The nanobody covered a patch of strand and loop on a putative ATP-dependent zinc protease domain-containing protein from Actinomycetota. The patch mixed charged and hydrophobic side chains with exposed strand backbone. Every structure and outcome here was computed, with effects on binding estimated from modelled interfaces rather than measured.

Target sequence: MNSLEPIGWREWVALPEFDVPWTKAKIDTGARTSSLHAEEIEVHGDRVQFTITPWQGSELDSVRVDADVLEWRIVRSSSGYAEERPTILTDITIRDRSLPIELTLTQRHQMGFRMLVGREAIRTTFLVDPSRSYLGARPPKELRKRNRVSDEDE

Starting nanobody: QVQLVESGGGSVQAGGSLRLSCAASGSPLSDYNVGWFRQAPGKEREGVAALKTREGRTYYANSVKGRFTVSLDNAKNTVYLQMNSLKPEDTALYYCAATTLHSRNMLSVSLYDYWGQGTQVTVSA

This is the structural model for those sequences.
């Protein structure tokens, strides 16, 4: 028997290789690949350093990361402006499933979400239920309060 | 800035054990991720073991897995490398190193900014 596990249109996810246990992701089936809002992106040869700020309402728990650049991708904004962005390879945990993903790093227009999860990351594992949110694990209540997680995202 | 001093090296027969120490000063090691590295004559420095001090996650090179154990004593601000079942190919100058960076591969030399001077380990057949 082969069935896809349901996930909501948004989920709390982990990036365990970077010691980020909680960040909010939008499941974006309109995008093939995934993206991550990163700050202070610094490229050094074929490596990139950047900061992950996991919480929307707080700068707590920020992590400085060093990763290999997998490739450079040209990405177009909704306004049509093209830019070259570095892409890295890492694992994501969604609903207790750890999966490899390619993450394109961006500093622009990540409104409400640190991460957009594209269809390549989910296509063999998950089915998206657009009527539901946060079907997986959620941050502990104390952590949500400290980091000003809104009631809508609880 | 953190300063690192290794000790505990020496000569031992194959199959023996040694425990290396890396004493830190200037900053608590709990603010860093710590790695052990080694360099044999004529070879590149290579990662041996690493520890994310706050998360407790450990990393080991395949060549030492099951034989070496990294651990932290916060009270002494010291990281240890317990080396068991030593082989002649473990002969090298061993270094302790520290970084604030997080990576998929914590055994990469390029991640580490702070280094000790090293302690020699010699394993005779």
């Amino acid at each position: 028997m082969n069935s896809l596990e349901p996930i909501g249109w948004r989920e709390w996810v982990a990036l365990p290789e970077f010691d980020v246990p909680w960040t909010k992701a939008k499941i974006d089936t309109g995008a093939r690949t995934s993206s991550l809002h990163a700050e202070e992106i610094e490229v050094h040869g074929d490596r990139v350093q950047f900061t992950i700020t996991p919480w929307q309402g707080s700068e707590l728990d920020s992590v400085r990361v060093d990763a290999d650049v997998l490739e450079w991708r040209i990405v177009r904004s909704s306004s049509g402006y093209a830019e070259e962005r570095p892409t890295i390879l890492t694992d994501i945990t969604i609903r207790d499933r750890s999966l490899p993903i390619e993450l394109t790093l961006t500093q622009r227009h990540q409104m409400g979400f640190r991460m957009l999860v594209g269809r390549e990351a989910i296509r063999t594992t998950f089915l998206v239920d657009p009527s539901r949110s946060y079907l997986g694990a959620r941050p502990p209540k104390e952590l949500r309060k400290r980091n000003r997680v809104s009631d809508e995202d609880e | 800035q953190v300063q690192l001093v290794e000790s505990g090296g020496g000569s031992v027969q194959a199959g023996g054990s040694l425990r290396l120490s890396c004493a830190a000063s200037g900053s608590p090691l709990s603010d860093y991720n710590v790695g052990w590295f080694r360099q044999a004559p004529g070879k590149e420095r290579e990662g041996v073991a690493a520890l994310k001090t706050r998360e407790g996650r450990t990393y080991y090179a395949n060549s030492v897995k099951g034989r070496f154990t990294v651990s932290l004593d916060n009270a002494k601000n010291t990281v240890y490398l317990q080396m068991n079942s030593l082989k002649p190919e473990d002969t090298a100058l061993y270094y302790c190193a520290a970084t604030t960076l997080h990576s998929r591969n914590m055994l990469s030399v390029s991640l580490y900014d702070y280094w000790g001077q090293g302690t020699q380990v010699t394993v005779s057949a």

Numbering runs sequentially along each chain and follows no antibody scheme. Initially, the binder's CDR2 faced the target loop from P16 to D19, while CDR3 ran along the target strand from V63 to D66 and also reached that loop. Each design was compared with the reference, the best design up to that point.

## Design 1

With S103N and R104M in CDR3, the design scored far below the starting reference. S103 had hydrogen-bonded to the backbone of target D66, while R104 had formed a salt bridge with target E17 and rested against L89. Methionine removed that charge and asparagine added bulk, but without a reliable modelled complex, neither could be singled out.

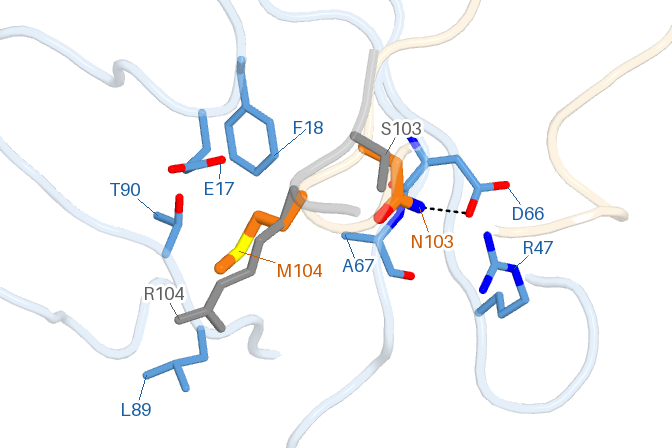
S103N and R104M near target E17, D66 and L89, with old side chains gray, new ones orange and target residues blue. These views use one predicted model apiece and draw its polar contacts as dashes; the text follows the consensus of the predictions, so the two can differ.

## Design 2

E55K in CDR2 and H102Q in CDR3 were predicted to improve binding. E55 had placed a negative charge beside target D19, and lysine kept the contact while presumably relieving the repulsion. Q102 gave up histidine's hydrogen bond to D19 but added contact with target F18 and retained the backbone pairing with R64 and D66. Both changes entered the reference.

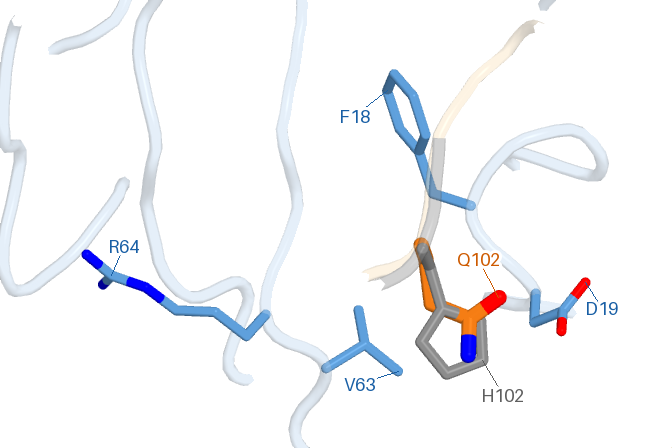
H102Q beside target F18, D19, V63 and R64.

## Design 3

The pair R104D and L111Y underperformed badly in silico. Aspartate put a negative charge where arginine had paired with target E17, and tyrosine enlarged a side chain lying against target D66. Repulsion and crowding were both plausible, though the binder's placement was too uncertain to show either.

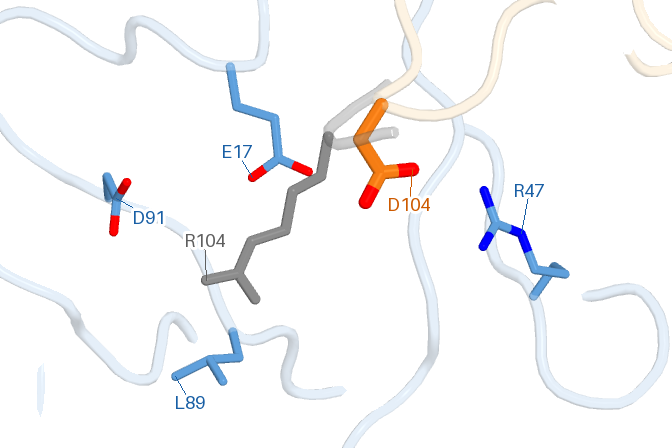
R104D among target E17, R47, L89 and D91.

## Design 4

Q102F with S103K was predicted to bind much more weakly. Both changes enlarged side chains in the stretch of CDR3 that hydrogen-bonded to the target strand. The extra bulk may have obstructed this close approach, but no dependable structure emerged.

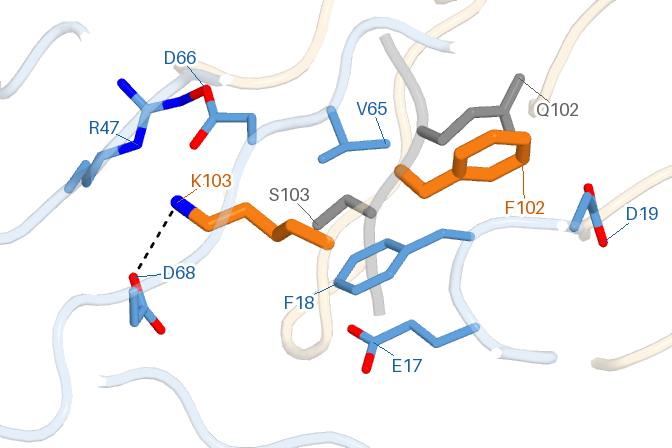
Q102F and S103K near target F18, D19, V65 and D66.

## Design 5

Combining K55T and L111P gave a design that outperformed the reference in silico and replaced it. T55 only grazed target D19, suggesting that a positive charge was unnecessary there. P111 kept leucine's contact with target D66, while binder S110 gained a hydrogen bond to D66 and contact with R47. Proline may have shaped the loop to bring S110 closer.

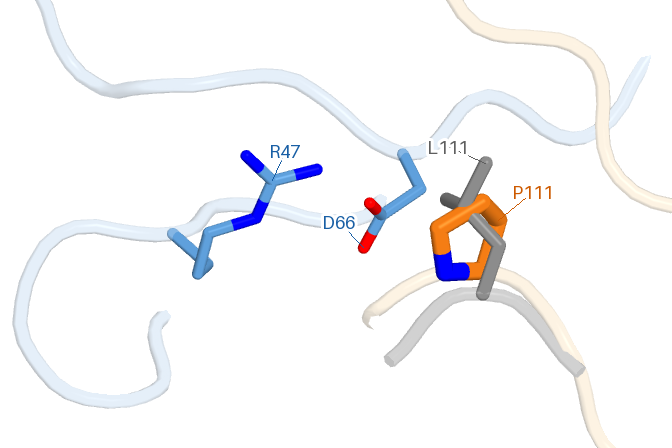
L111P beside target R47 and D66.

## Design 6

Three CDR3 changes, T100K, Q102T and R104K, together scored above the reference and were carried forward. Position 100 hardly reached target R64 before or after. T102 preserved the backbone pairing, hydrogen-bonded to target D19 and lay against F18, V63 and V65, a setting suited to threonine's hydroxyl and methyl groups.

K104 traded arginine's salt bridge for a hydrogen bond to the backbone of target L89, while still touching E17. Binder K52 also gained packing against D19. The benefit could not be divided among the three changes.

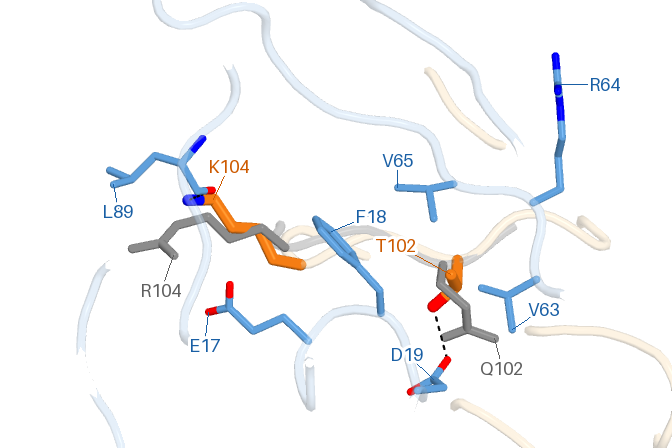
Q102T and R104K with target E17, F18, D19, V63, V65 and L89.

## Design 7

T102S and K104R, both conservative changes, were predicted to impair binding severely. Serine kept the hydrogen bond to target D19 and added one to the E17 backbone, but lost contact with V63 and V65. Arginine regained the E17 salt bridge and surrendered the L89 backbone bond. The added polar contacts apparently did not repay those losses.

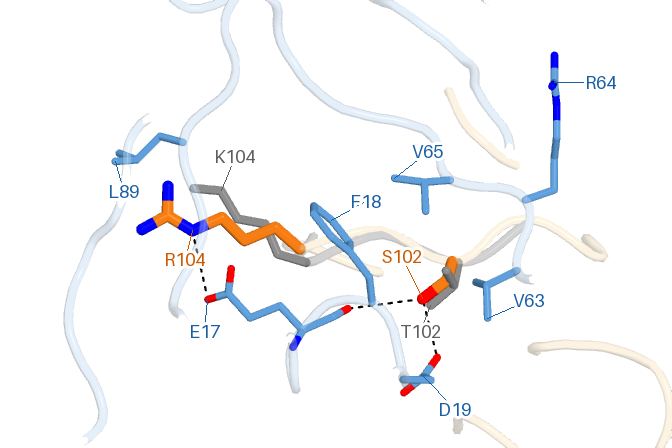
T102S and K104R with target E17, D19, V63, V65 and L89.

## Design 8

The design carrying K52F and T102K scored far below the reference. In CDR2, K52 had bonded to the backbone of target E17 and formed a salt bridge with D19, whereas phenylalanine could only lie against them. K102 and binder R54 made new salt bridges to D19, and binder T55 hydrogen-bonded to it.

However, position 102 lost target V65, and binder S110 and P111 lost their contacts around R47 and D66. Gathering more charge around D19 did not appear to compensate.

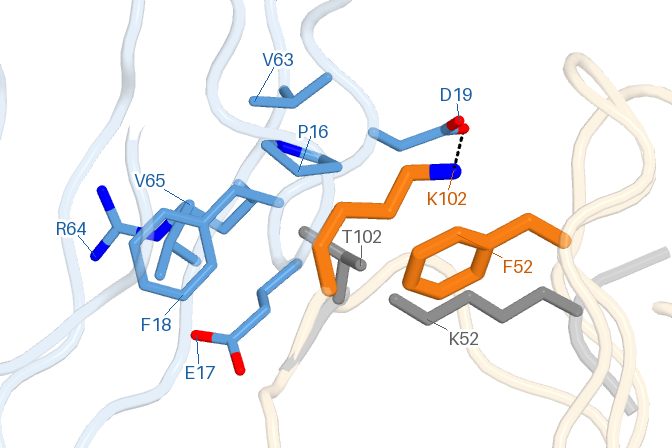
K52F and T102K near target E17, F18, D19, V63 and V65.

## Design 9

T55I with S103N underperformed by a wide margin in silico, and the complex could not be modelled reliably. Isoleucine put a purely hydrophobic group where threonine had by now settled against target D19. Asparagine again replaced the serine bonded to the D66 backbone, making it a recurring suspect, though never tested alone.

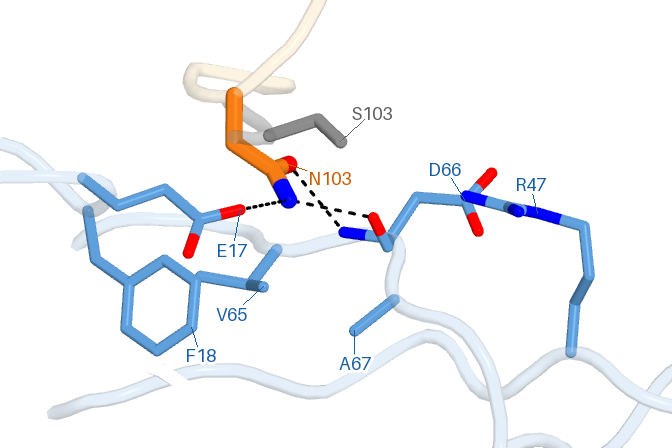
S103N near target E17, F18, V65 and D66.

## Design 10

Much weaker binding was predicted for S103A with P111I. Both new residues touched target D66, but alanine lacked serine's hydrogen bond to its backbone. Binder T102 also lost contact with target V63, K104 its bond to L89, and S110 its bond to R47. Because alanine is smaller than serine, the result hinted that the hydroxyl mattered as well as size, although P111I could have contributed.

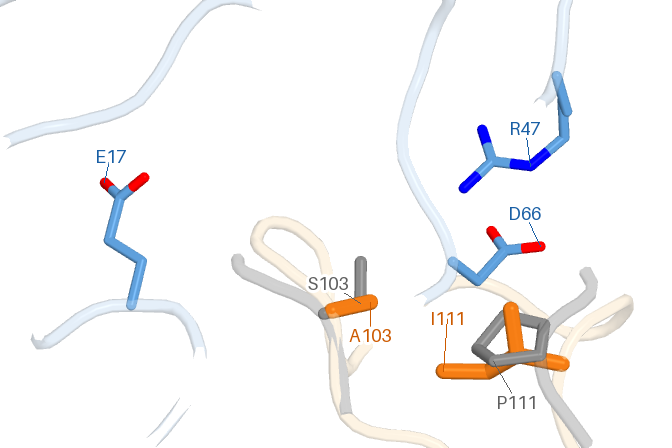
S103A and P111I with target E17, R47 and D66.

## Design 11

Introducing T55H and K100W left the design scoring far below the reference. T55 had rested against target D19, and K100 had only brushed R64. Larger rings might have crowded the interface or altered the binder's loops, but the modelled arrangement was too doubtful to explain the drop.

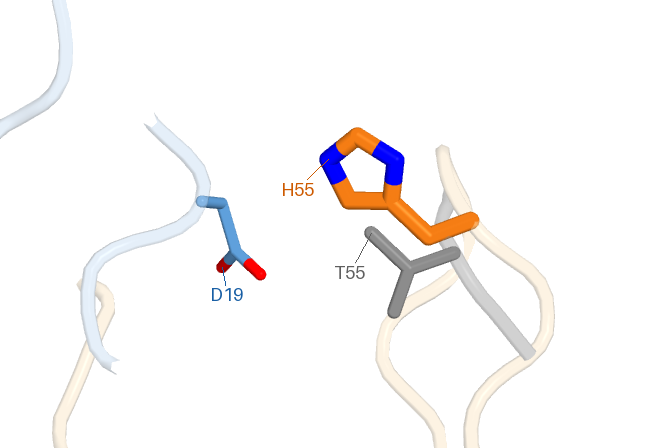
T55H beside target D19.

## Design 12

L101F, S103N and K104R were together predicted to impair binding sharply. They replaced the leucine lying on target R64 and D66, the serine bonded to the D66 backbone, and the lysine bonded to the L89 backbone. No trustworthy complex resulted. Arginine at 104 had been accommodated in earlier references, so it seemed unlikely to explain that alone.

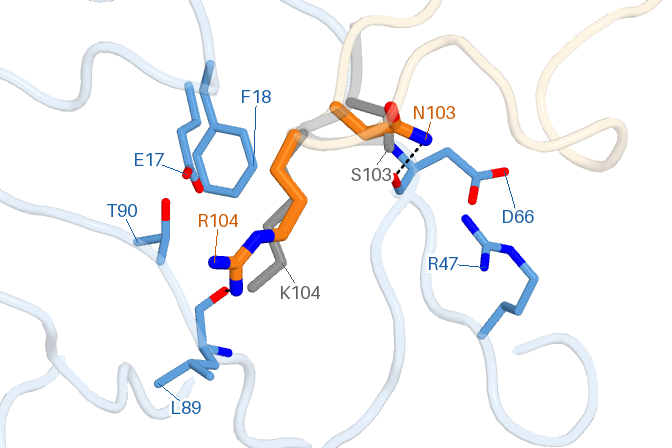
S103N and K104R near target E17, D66 and L89.

## Design 13

With R57Y in CDR2 and K104G in CDR3, the design heavily underperformed in silico and had no well-defined placement. R57 had only skimmed target P16 in the reference. Glycine removed the side chain that reached E17 and L89 and could also have loosened the loop, making it the likelier cause.

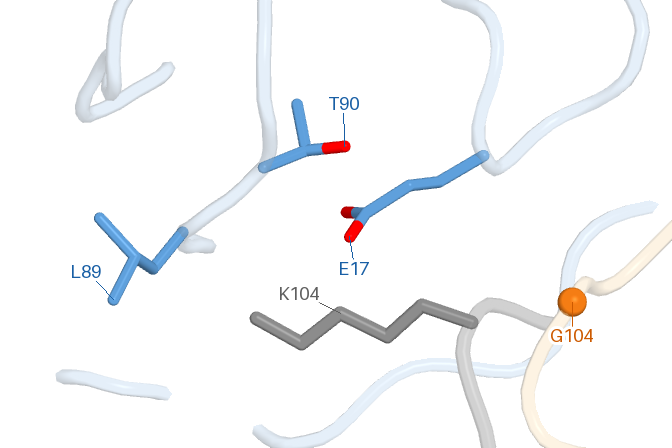
K104G laid onto the earlier design's pose, with target E17, L89 and T90.

## Design 14

R54K in CDR2 and P111L in CDR3 were predicted to give tighter binding, and this design became the reference. Neither residue at 54 made lasting contact with the target. The restored leucine lay against target D66, as proline had, while binder S110 lost its hydrogen bonds to R47 and D66. The contacts did not explain the gain, but those bonds were evidently dispensable here.

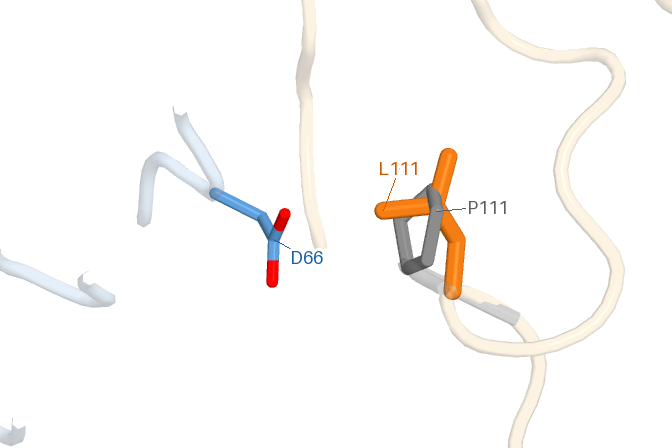
P111L beside target D66.

## Design 15

T55M with L111V scored far below the reference. Methionine still touched target D19 but offered its carboxylate no hydroxyl. The shorter valine scarcely reached target R47 and D66, although binder L101 gained contact with D66. Poorer packing at 111 or a poorer match at 55 could each have contributed.

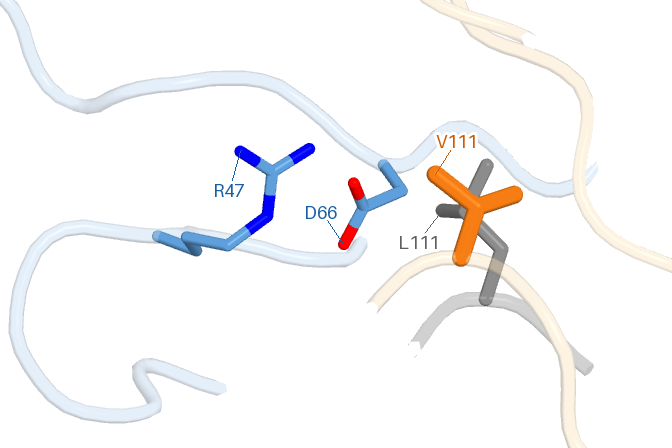
L111V near target R47 and D66.

## The final design

Design 14 was the best overall and scored far above the start, with a confidently predicted interface. Its net changes were R54K, E55T, T100K, H102T and R104K.

Final nanobody: QVQLVESGGGSVQAGGSLRLSCAASGSPLSDYNVGWFRQAPGKEREGVAALKTKTGRTYYANSVKGRFTVSLDNAKNTVYLQMNSLKPEDTALYYCAATKLTSKNMLSVSLYDYWGQGTQVTVSA

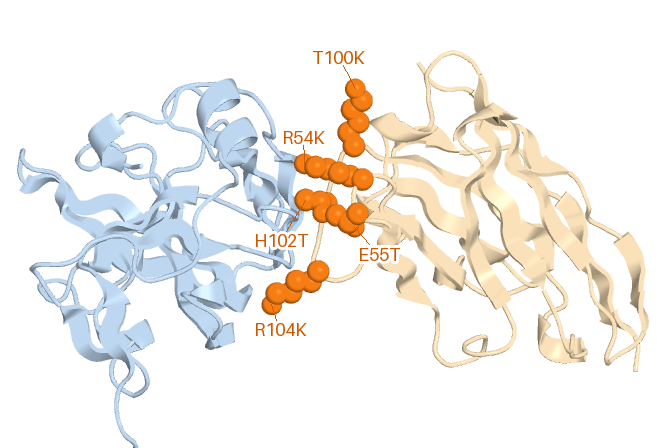
The final complex, with the target pale blue, the binder pale orange and side chains that differ from the start as orange spheres.

## What the predictions favored

The predictions favored a CDR3 paired backbone to backbone with target R64 and D66 through binder position 102. Threonine suited that position, hydrogen-bonding to target D19 while packing against F18 and V65. It was flanked by L101, lying on target Q49 and R64, and S103, bonded to the D66 backbone. Every design that replaced this small hydroxyl side chain at 103 scored far lower.

At the acidic target loop, the favored binder had K52 engaging D19 and the E17 backbone, a small polar threonine at 55, and lysine at 104 reaching E17 and the L89 backbone. Leucine or proline at 111 covered target D66.

The predictions argued against acidic residues facing E17 or D19, bulky replacements at 101 to 103, loss of the positive charge at 52 or 104, and hydrophobic or ring side chains at 55. Extra salt bridges did not by themselves raise predicted affinity. Since every design combined changes, these preferences remained inferences about individual positions.